Target, a DUF503 domain-containing protein from Chloroflexota: MVLGLLRIRLRFVAHSRKEKRALVKSVVERLRHRYNAAVSEAGDLDALDLTTIAIACLSSESAHADAQLQEIAGAVEGWRLDAEVIDIETELISV

Starting nanobody, numbered sequentially along the chain: DVQLQASGGGSVQAGGSLRLSCVASQNISNFLLLGWYRQVPGSQRERVALIVDEFLFYAGSVEGRFTISRDNAKNSIYLQMNNLKPEDSAVYYCRAIGDGSYWGQGTQVTVSS

Here is the predicted structure of the unmutated complex.
Amino acid sequence: MVLGLLRIRLRFVAHSRKEKRALVKSVVERLRHRYNAAVSEAGDLDALDLTTIAIACLSSESAHADAQLQEIAGAVEGWRLDAEVIDIETELISV
Amino acid sequence: DVQLQASGGGSVQAGGSLRLSCVASQNISNFLLLGWYRQVPGSQRERVALIVDEFLFYAGSVEGRFTISRDNAKNSIYLQMNNLKPEDSAVYYCRAIGDGSYWGQGTQVTVSS
């Protein structure tokens, strides 16, 4: 089994911390539901205009794991969140 | 920047036990992945144990003998190693993944027969 790790850094416009929390919660909950993945806000917690979201998912094979990570990253870019993806990092871990 | 400080290594006879500790400079509840790896000279680091969210993963060679755990109040990750064998001798490294991937400096475990 392979654990796929994905980190996505987003830049966006939020006029309050409440607005930021709503955006981040929406992204996290949508990822958890759609991909049955472990998801958390992992960085930029104090920034109003940035967030780093970490995602972990299991797959039976490395090729499938990599394809799934690319699908997740593409989905986030395509969701039109009024946010810019400014960094993407991936890693595969045998488990 | 996150710093991880590993400790608790040492020399022990086969069949013995050791407990490794790793203290983080930041709140460990912010990390998606916490874990232990090990390395013998001339080999790549190998995964020993991971905590990913609420799930635990172990290398087959240590399953049933090693237990990974965390204490969020102490910002610490632990590896309890029981029934140690000479093939467990290695430098053990803790790892944390959140907004980046961070490694401790390692602690030597030596198991003699």

Nothing was measured in the laboratory; all structures and effects on binding are a model's predictions.

## Variant 1

With R95K+S101Y, the binder was predicted to grip the target less well than the template (the best design so far, here the starting nanobody). In CDR3, R95 had formed a salt bridge with target E91, and S101 had grazed target R7. The variant could not be placed reliably, so neither the shorter cation nor the added ring could be singled out.

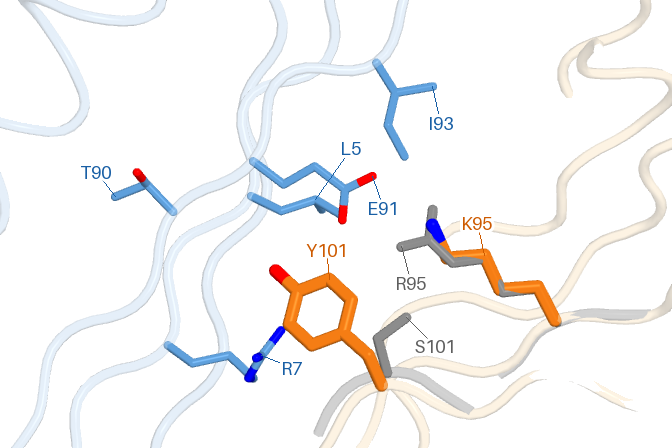
R95K+S101Y laid onto the template's pose near target R7, E91 and I93, with old side chains gray, new ones orange and target residues blue. The close-ups each come from a single predicted structure, whose polar contacts are dashed; the description keeps to bonds found in a majority of the models.

## Variant 2

The D53W+R95G variant was expected to show weaker binding than the template. D53 in CDR2 had rested against target A38, and glycine at binder position 95 could not pair with target E91. Again no dependable pose emerged. Both variants lacking R95 had fallen behind, although each carried another swap.

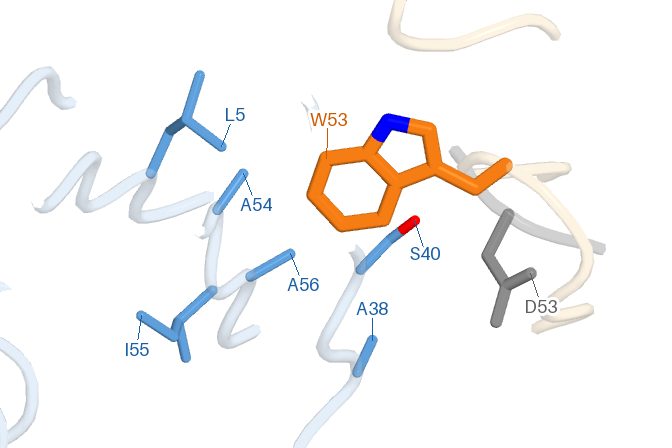
D53W with target A38, S40 and A56.

## Variant 3

The N30R+L32V variant was predicted to bind far more avidly and became the template. In CDR1, N30 had only brushed target A42 and L45. R30 lay against both and hydrogen-bonded to target S40 and the A42 backbone, while the backbone of binder S29 also bonded to S40. V32 kept the leucine's contacts with target A38, A54 and A56 but lost I55. The new bonds plausibly helped, though neither swap was tested alone.

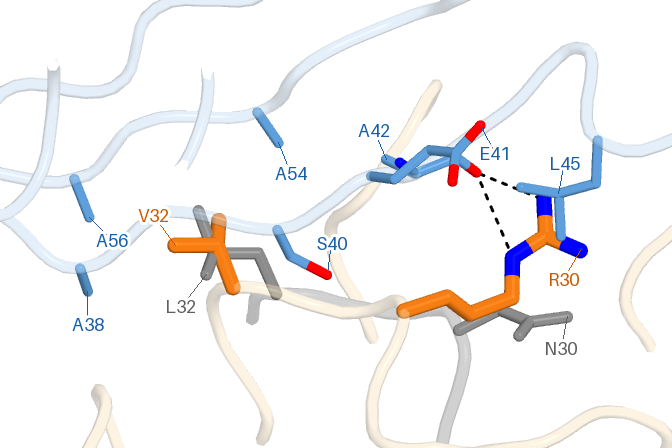
N30R+L32V with target A38, S40, A42, L45, A54 and A56.

## Variant 4

By prediction, R30I+G98Q bound less tightly than the template. I30 lost the arginine's hydrogen bonds and scarcely reached target A42 and L45. Q98 in CDR3, replacing a glycine with little contact, bonded to target R7 and the A42 backbone. Binder V32 also shifted from target A54 and A56 toward L5, so the CDR3 gains may have been outweighed by disruption in CDR1.

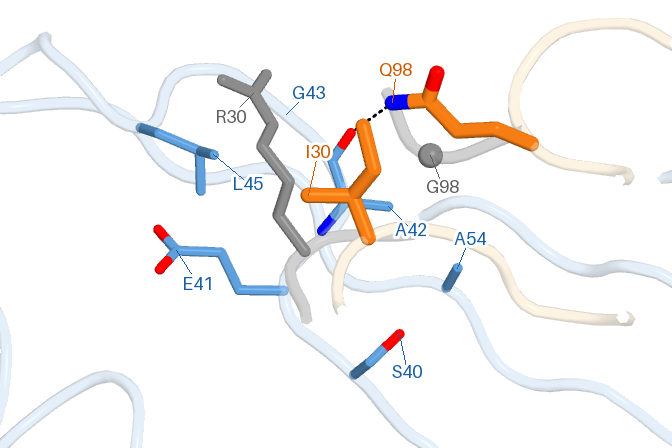
R30I+G98Q with target S40, A42, L45 and A54.

## Variant 5

With V32P, the modelled grip was far worse. Proline still met target A54 and A56 but lost A38. That small change hardly explained so large a drop; proline's rigid ring and missing backbone NH may also have been unsuited to CDR1.

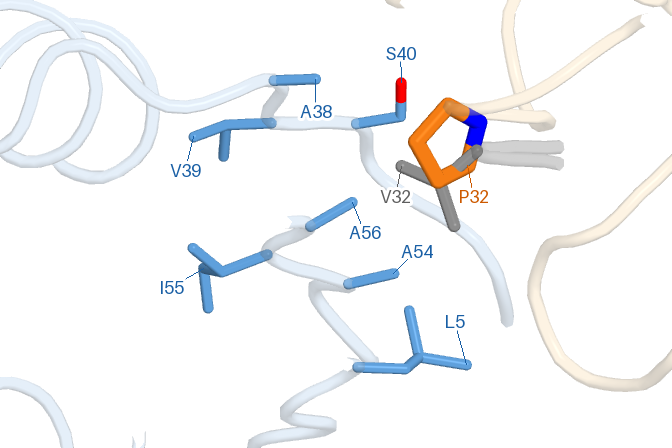
V32P with target A38, A54 and A56.

## Variant 6

The I97W variant was expected to show much stronger binding and became the template. In CDR3, isoleucine had packed only against target L5, whereas tryptophan covered L5, L6, R7 and A54. The backbones of binder G98 and D99 gained hydrogen bonds to target R7. The broad indole probably suited this largely nonpolar strand surface and steadied the loop, outweighing the loss of binder S29's bond and R30's packing.

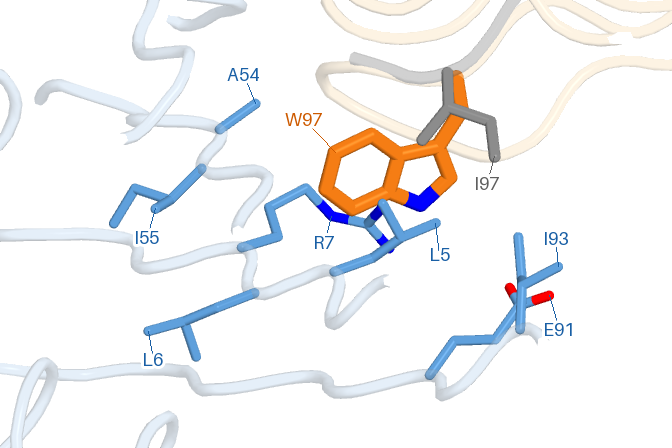
I97W with target L5, L6, R7 and A54.

## Variant 7

The R30Y+S101N variant was predicted to bind about as well as the template and was not kept. Y30 traded the arginine's bond to the target A42 backbone for packing against L45. N101, like serine, only skimmed target R7, and binder D99 lost its bond to that residue. Arginine at position 30 thus seemed replaceable in this background.

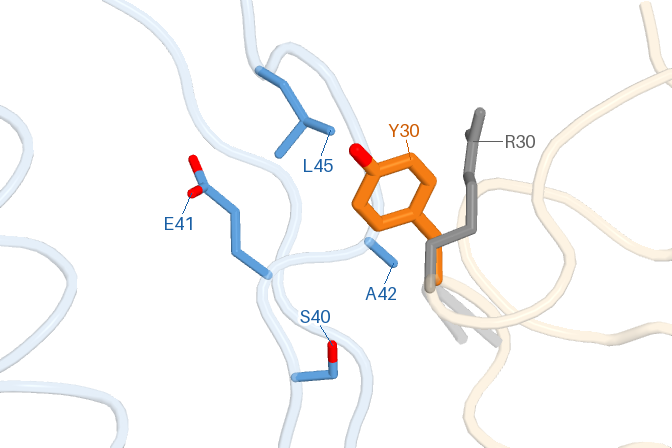
R30Y with target S40, A42 and L45.

## Variant 8

By prediction, L33R+G100R bound far less tightly than the template, and its pose was uncertain. L33 in CDR1 had packed against target L5, while G100 in CDR3 had sat at the edge of target R7. Charge on a hydrophobic contact or repulsion from R7 could each have contributed.

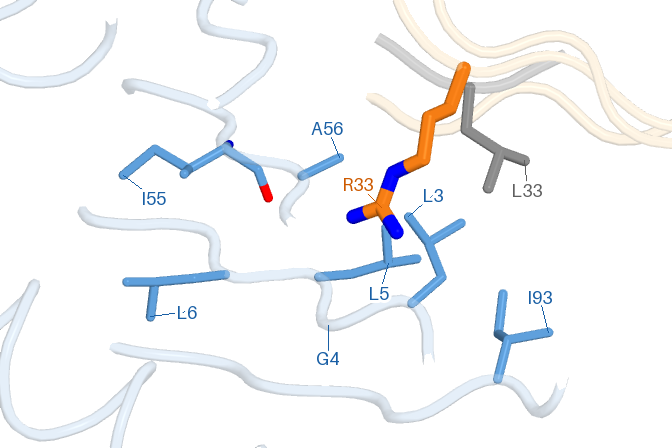
L33R laid onto the template's pose near target L3, L5 and I93.

## Variant 9

With W97E+D99N, the predicted grip was far worse. E97 made no lasting contact where tryptophan had spanned target L5, L6, R7 and A54. N99 kept target A42 and G43 and added T52, but the bonds from binder positions 98 and 99 to target R7 disappeared. Losing the indole was the likelier cause, as a carboxylate offers little to a nonpolar surface.

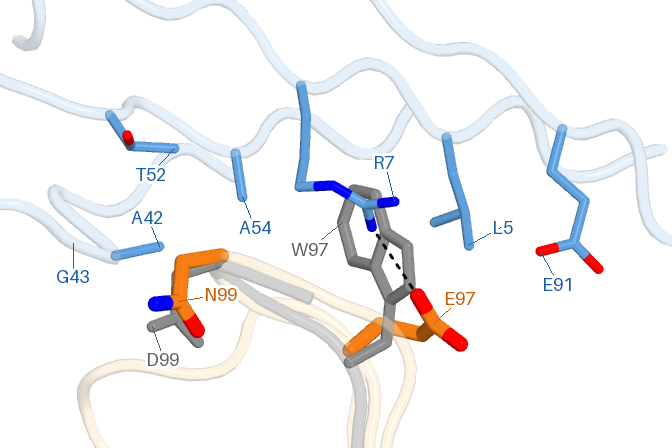
W97E+D99N with target L5, R7, A42, G43, T52 and A54.

## Variant 10

The V32L+D99Y variant was expected to show binding on par with the template, which was retained. Relative to valine, L32 gained target A38 and I55 and gave up S40. Y99 preserved the aspartate's contacts and added target T52. The loss of binder R30's bond to target A42 and of binder V52's contact with target L3 may have offset these gains.

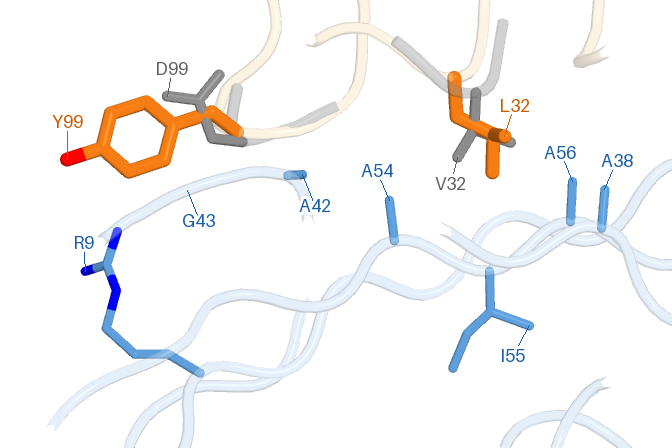
V32L+D99Y with target A38, A42, G43, A54, I55 and A56.

## Variant 11

The F55Y variant was predicted to bind about as avidly as the template and was set aside. Neither ring at this CDR2 position touched the target consistently, so the added hydroxyl presumably had no partner there.

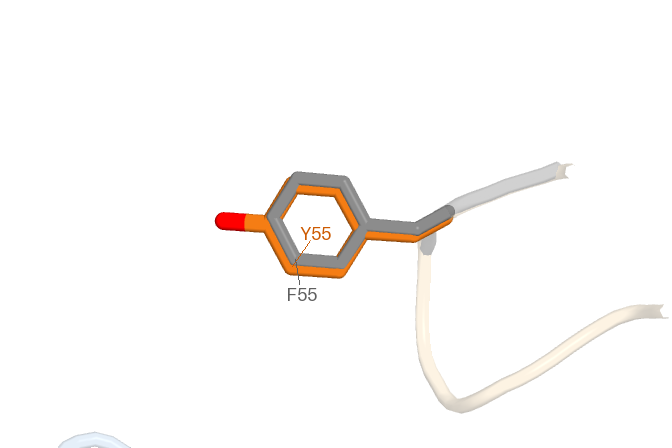
F55Y, with no target residue close enough to be drawn.

## Variant 12

By prediction, W97Q+S101G bound far less tightly than the template. Of the tryptophan's contacts, Q97 kept only target L5, and binder G98 lost its bond to target R7. G101 gave up only a marginal contact with R7, which again pointed to the missing indole.

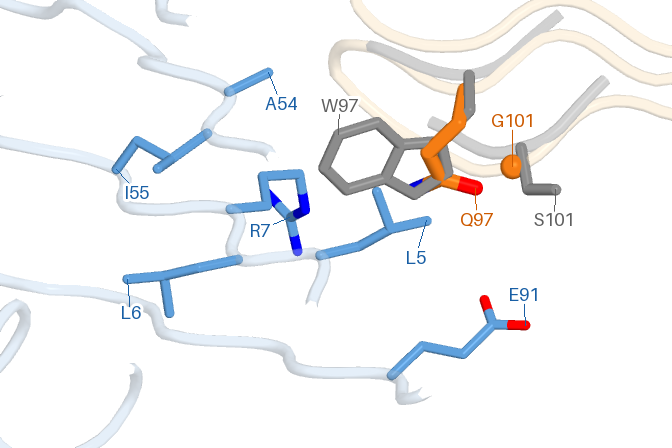
W97Q+S101G with target L5, L6, R7 and A54.

## Variant 13

With F57V+D99L, the modelled grip was far worse. F57 in CDR2 had packed against target L58 and V95; the shorter valine reached only V95. L99 kept the backbone bond to target R7 and touched A42, G43 and T52, as tyrosine had without a predicted penalty. The lost ring at binder position 57 was therefore the stronger suspect.

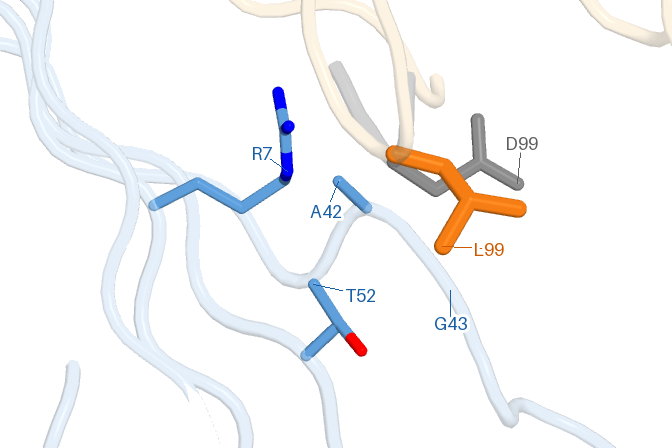
D99L with target R7, A42, G43 and T52.

## Variant 14

The V32L+F57H variant was expected to show stronger binding and became the template. The restored L32 packed against target A38, A54, I55 and A56, and H57 kept the phenylalanine's contacts with target L58 and V95. Binder R30 and D99 lost their bonds to target A42 and R7, respectively. Since V32L had brought no net gain alongside D99Y, histidine may have contributed, but the contacts did not show how.

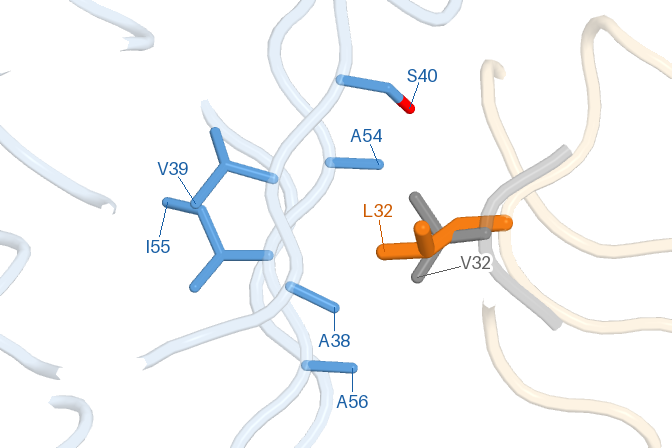
V32L with target A38, A54, I55 and A56.

## Variant 15

The L32P variant was predicted to bind far less avidly than the template. P32 lost target I55 and A56, kept A38 and A54, and picked up S40. Hydrogen bonds regained by binder S29 and R30 did not compensate. Proline had now been strongly disfavored here in two backgrounds, consistent with a backbone problem.

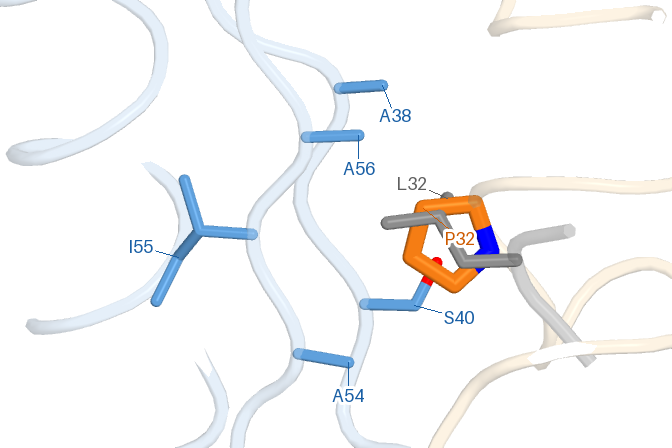
L32P with target A38, S40, A54, I55 and A56.

## Variant 16

By prediction, L50F+W97Q bound far less tightly than the template, and in a different pose. L50 in CDR2 had packed against target I93, whereas F50 met L3 and V95. Q97 left the tryptophan's site and merely grazed target I93. Because W97Q had already accompanied a large drop, the effect of L50F remained unclear.

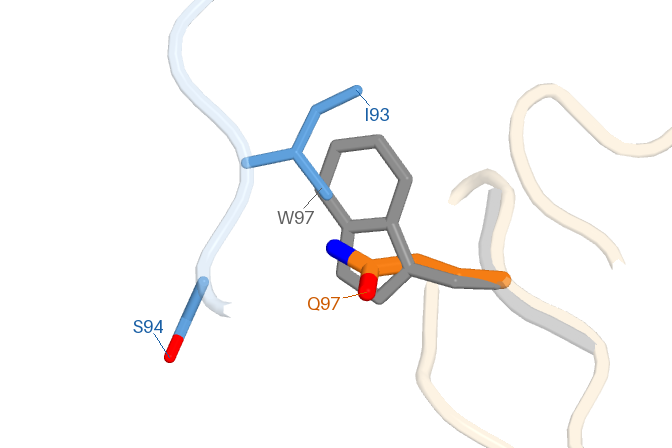
W97Q near target I93 and S94, with the old binder laid onto the new pose.

## Variant 17

With L32F, the predicted grip was worse. Phenylalanine kept all of the leucine's contacts and added target S40, but binder W97 lost target L6. The larger ring may have crowded the surface around target A54, which both binder residues shared.

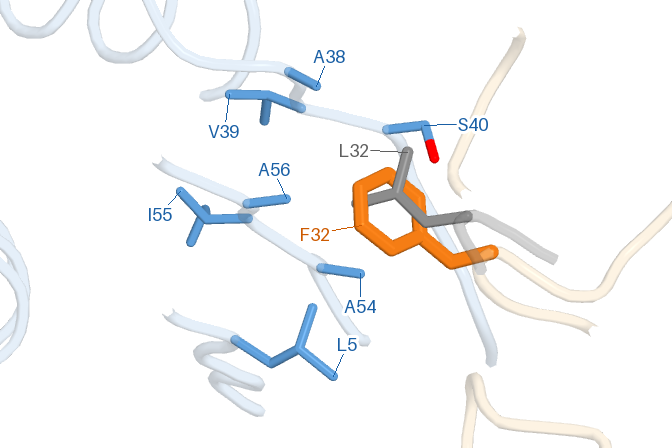
L32F with target A38, S40, A54, I55 and A56.

## Variant 18

The G98R+S101L variant was expected to show much weaker binding than the template and yielded no reliable pose. The G98 backbone had bonded to target R7, which S101 had only brushed. A bulky cation so near that arginine may have been unfavorable, though the leucine's part was unresolved.

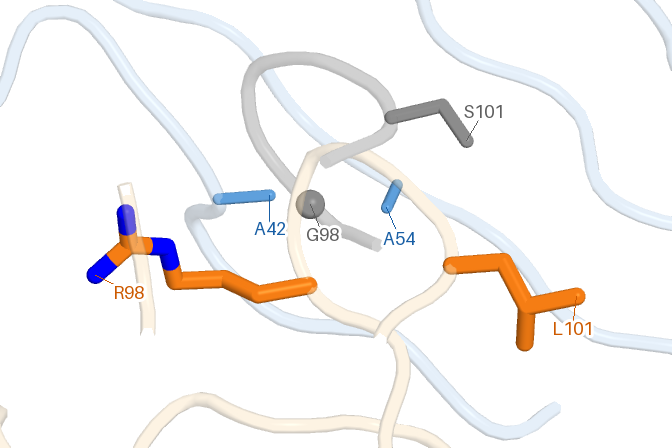
G98R+S101L with target A42 and A54.

## Variant 19

The L32Y+L50Q variant was predicted to bind far less avidly than the template and could not be positioned with confidence. L32 had covered target A38, A54, I55 and A56, and L50 had lain against target I93. Both swaps put polar groups at hydrophobic contacts, and tyrosine may also have been too bulky, as phenylalanine had seemed.

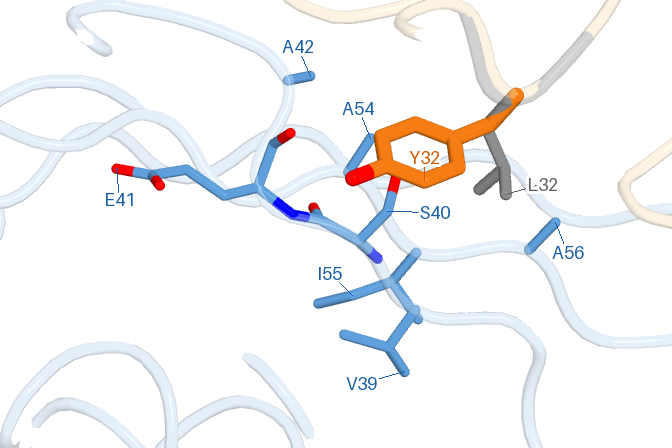
L32Y laid onto the template's pose near target S40, A54, I55 and A56.

## Final design and target preferences

Variant 14 was the best overall, with a confidently modelled interface and far stronger predicted binding than the start. It carried N30R+F57H+I97W, with position 32 back at leucine.

Final sequence: DVQLQASGGGSVQAGGSLRLSCVASQNISRFLLLGWYRQVPGSQRERVALIVDEFLHYAGSVEGRFTISRDNAKNSIYLQMNNLKPEDSAVYYCRAWGDGSYWGQGTQVTVSS

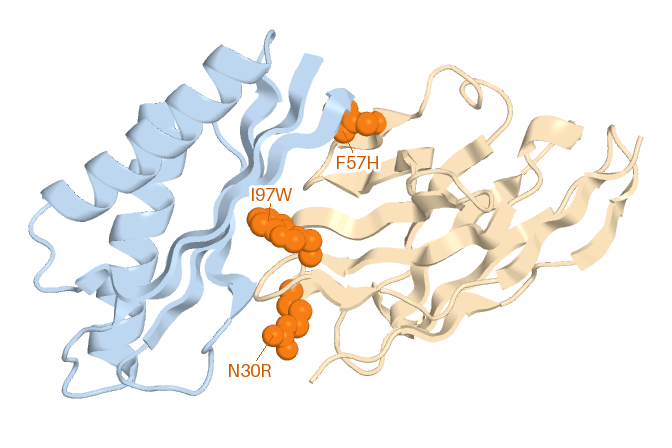
The final complex, with the target pale blue, the binder pale orange and side chains that differ from the start as orange spheres.

The predictions favored a binder that covered the target's largely hydrophobic strands. The clearest preference was for tryptophan at binder position 97, spanning target L5, L6, R7 and A54, with the adjacent G98 backbone bonded to R7. Position 32 favored a medium-sized aliphatic residue, leucine or valine, over target A54 and A56. Position 57 appeared to need a ring, histidine or phenylalanine, that reached target L58 and V95.

The favored designs also kept binder L33 on target L5, binder L50 on target I93 and binder R95 paired with target E91, although these positions were changed only in double swaps. Framework R47, which bonded to the target S94 backbone, was never varied. Binder positions 30, 55 and 99 each tolerated tyrosine.

The predictions argued against proline or aromatic residues at binder position 32 and against glutamate or glutamine at 97. Less directly, they disfavored valine at 57, charged or polar replacements for L33 and L50, and added arginines in CDR3 near target R7.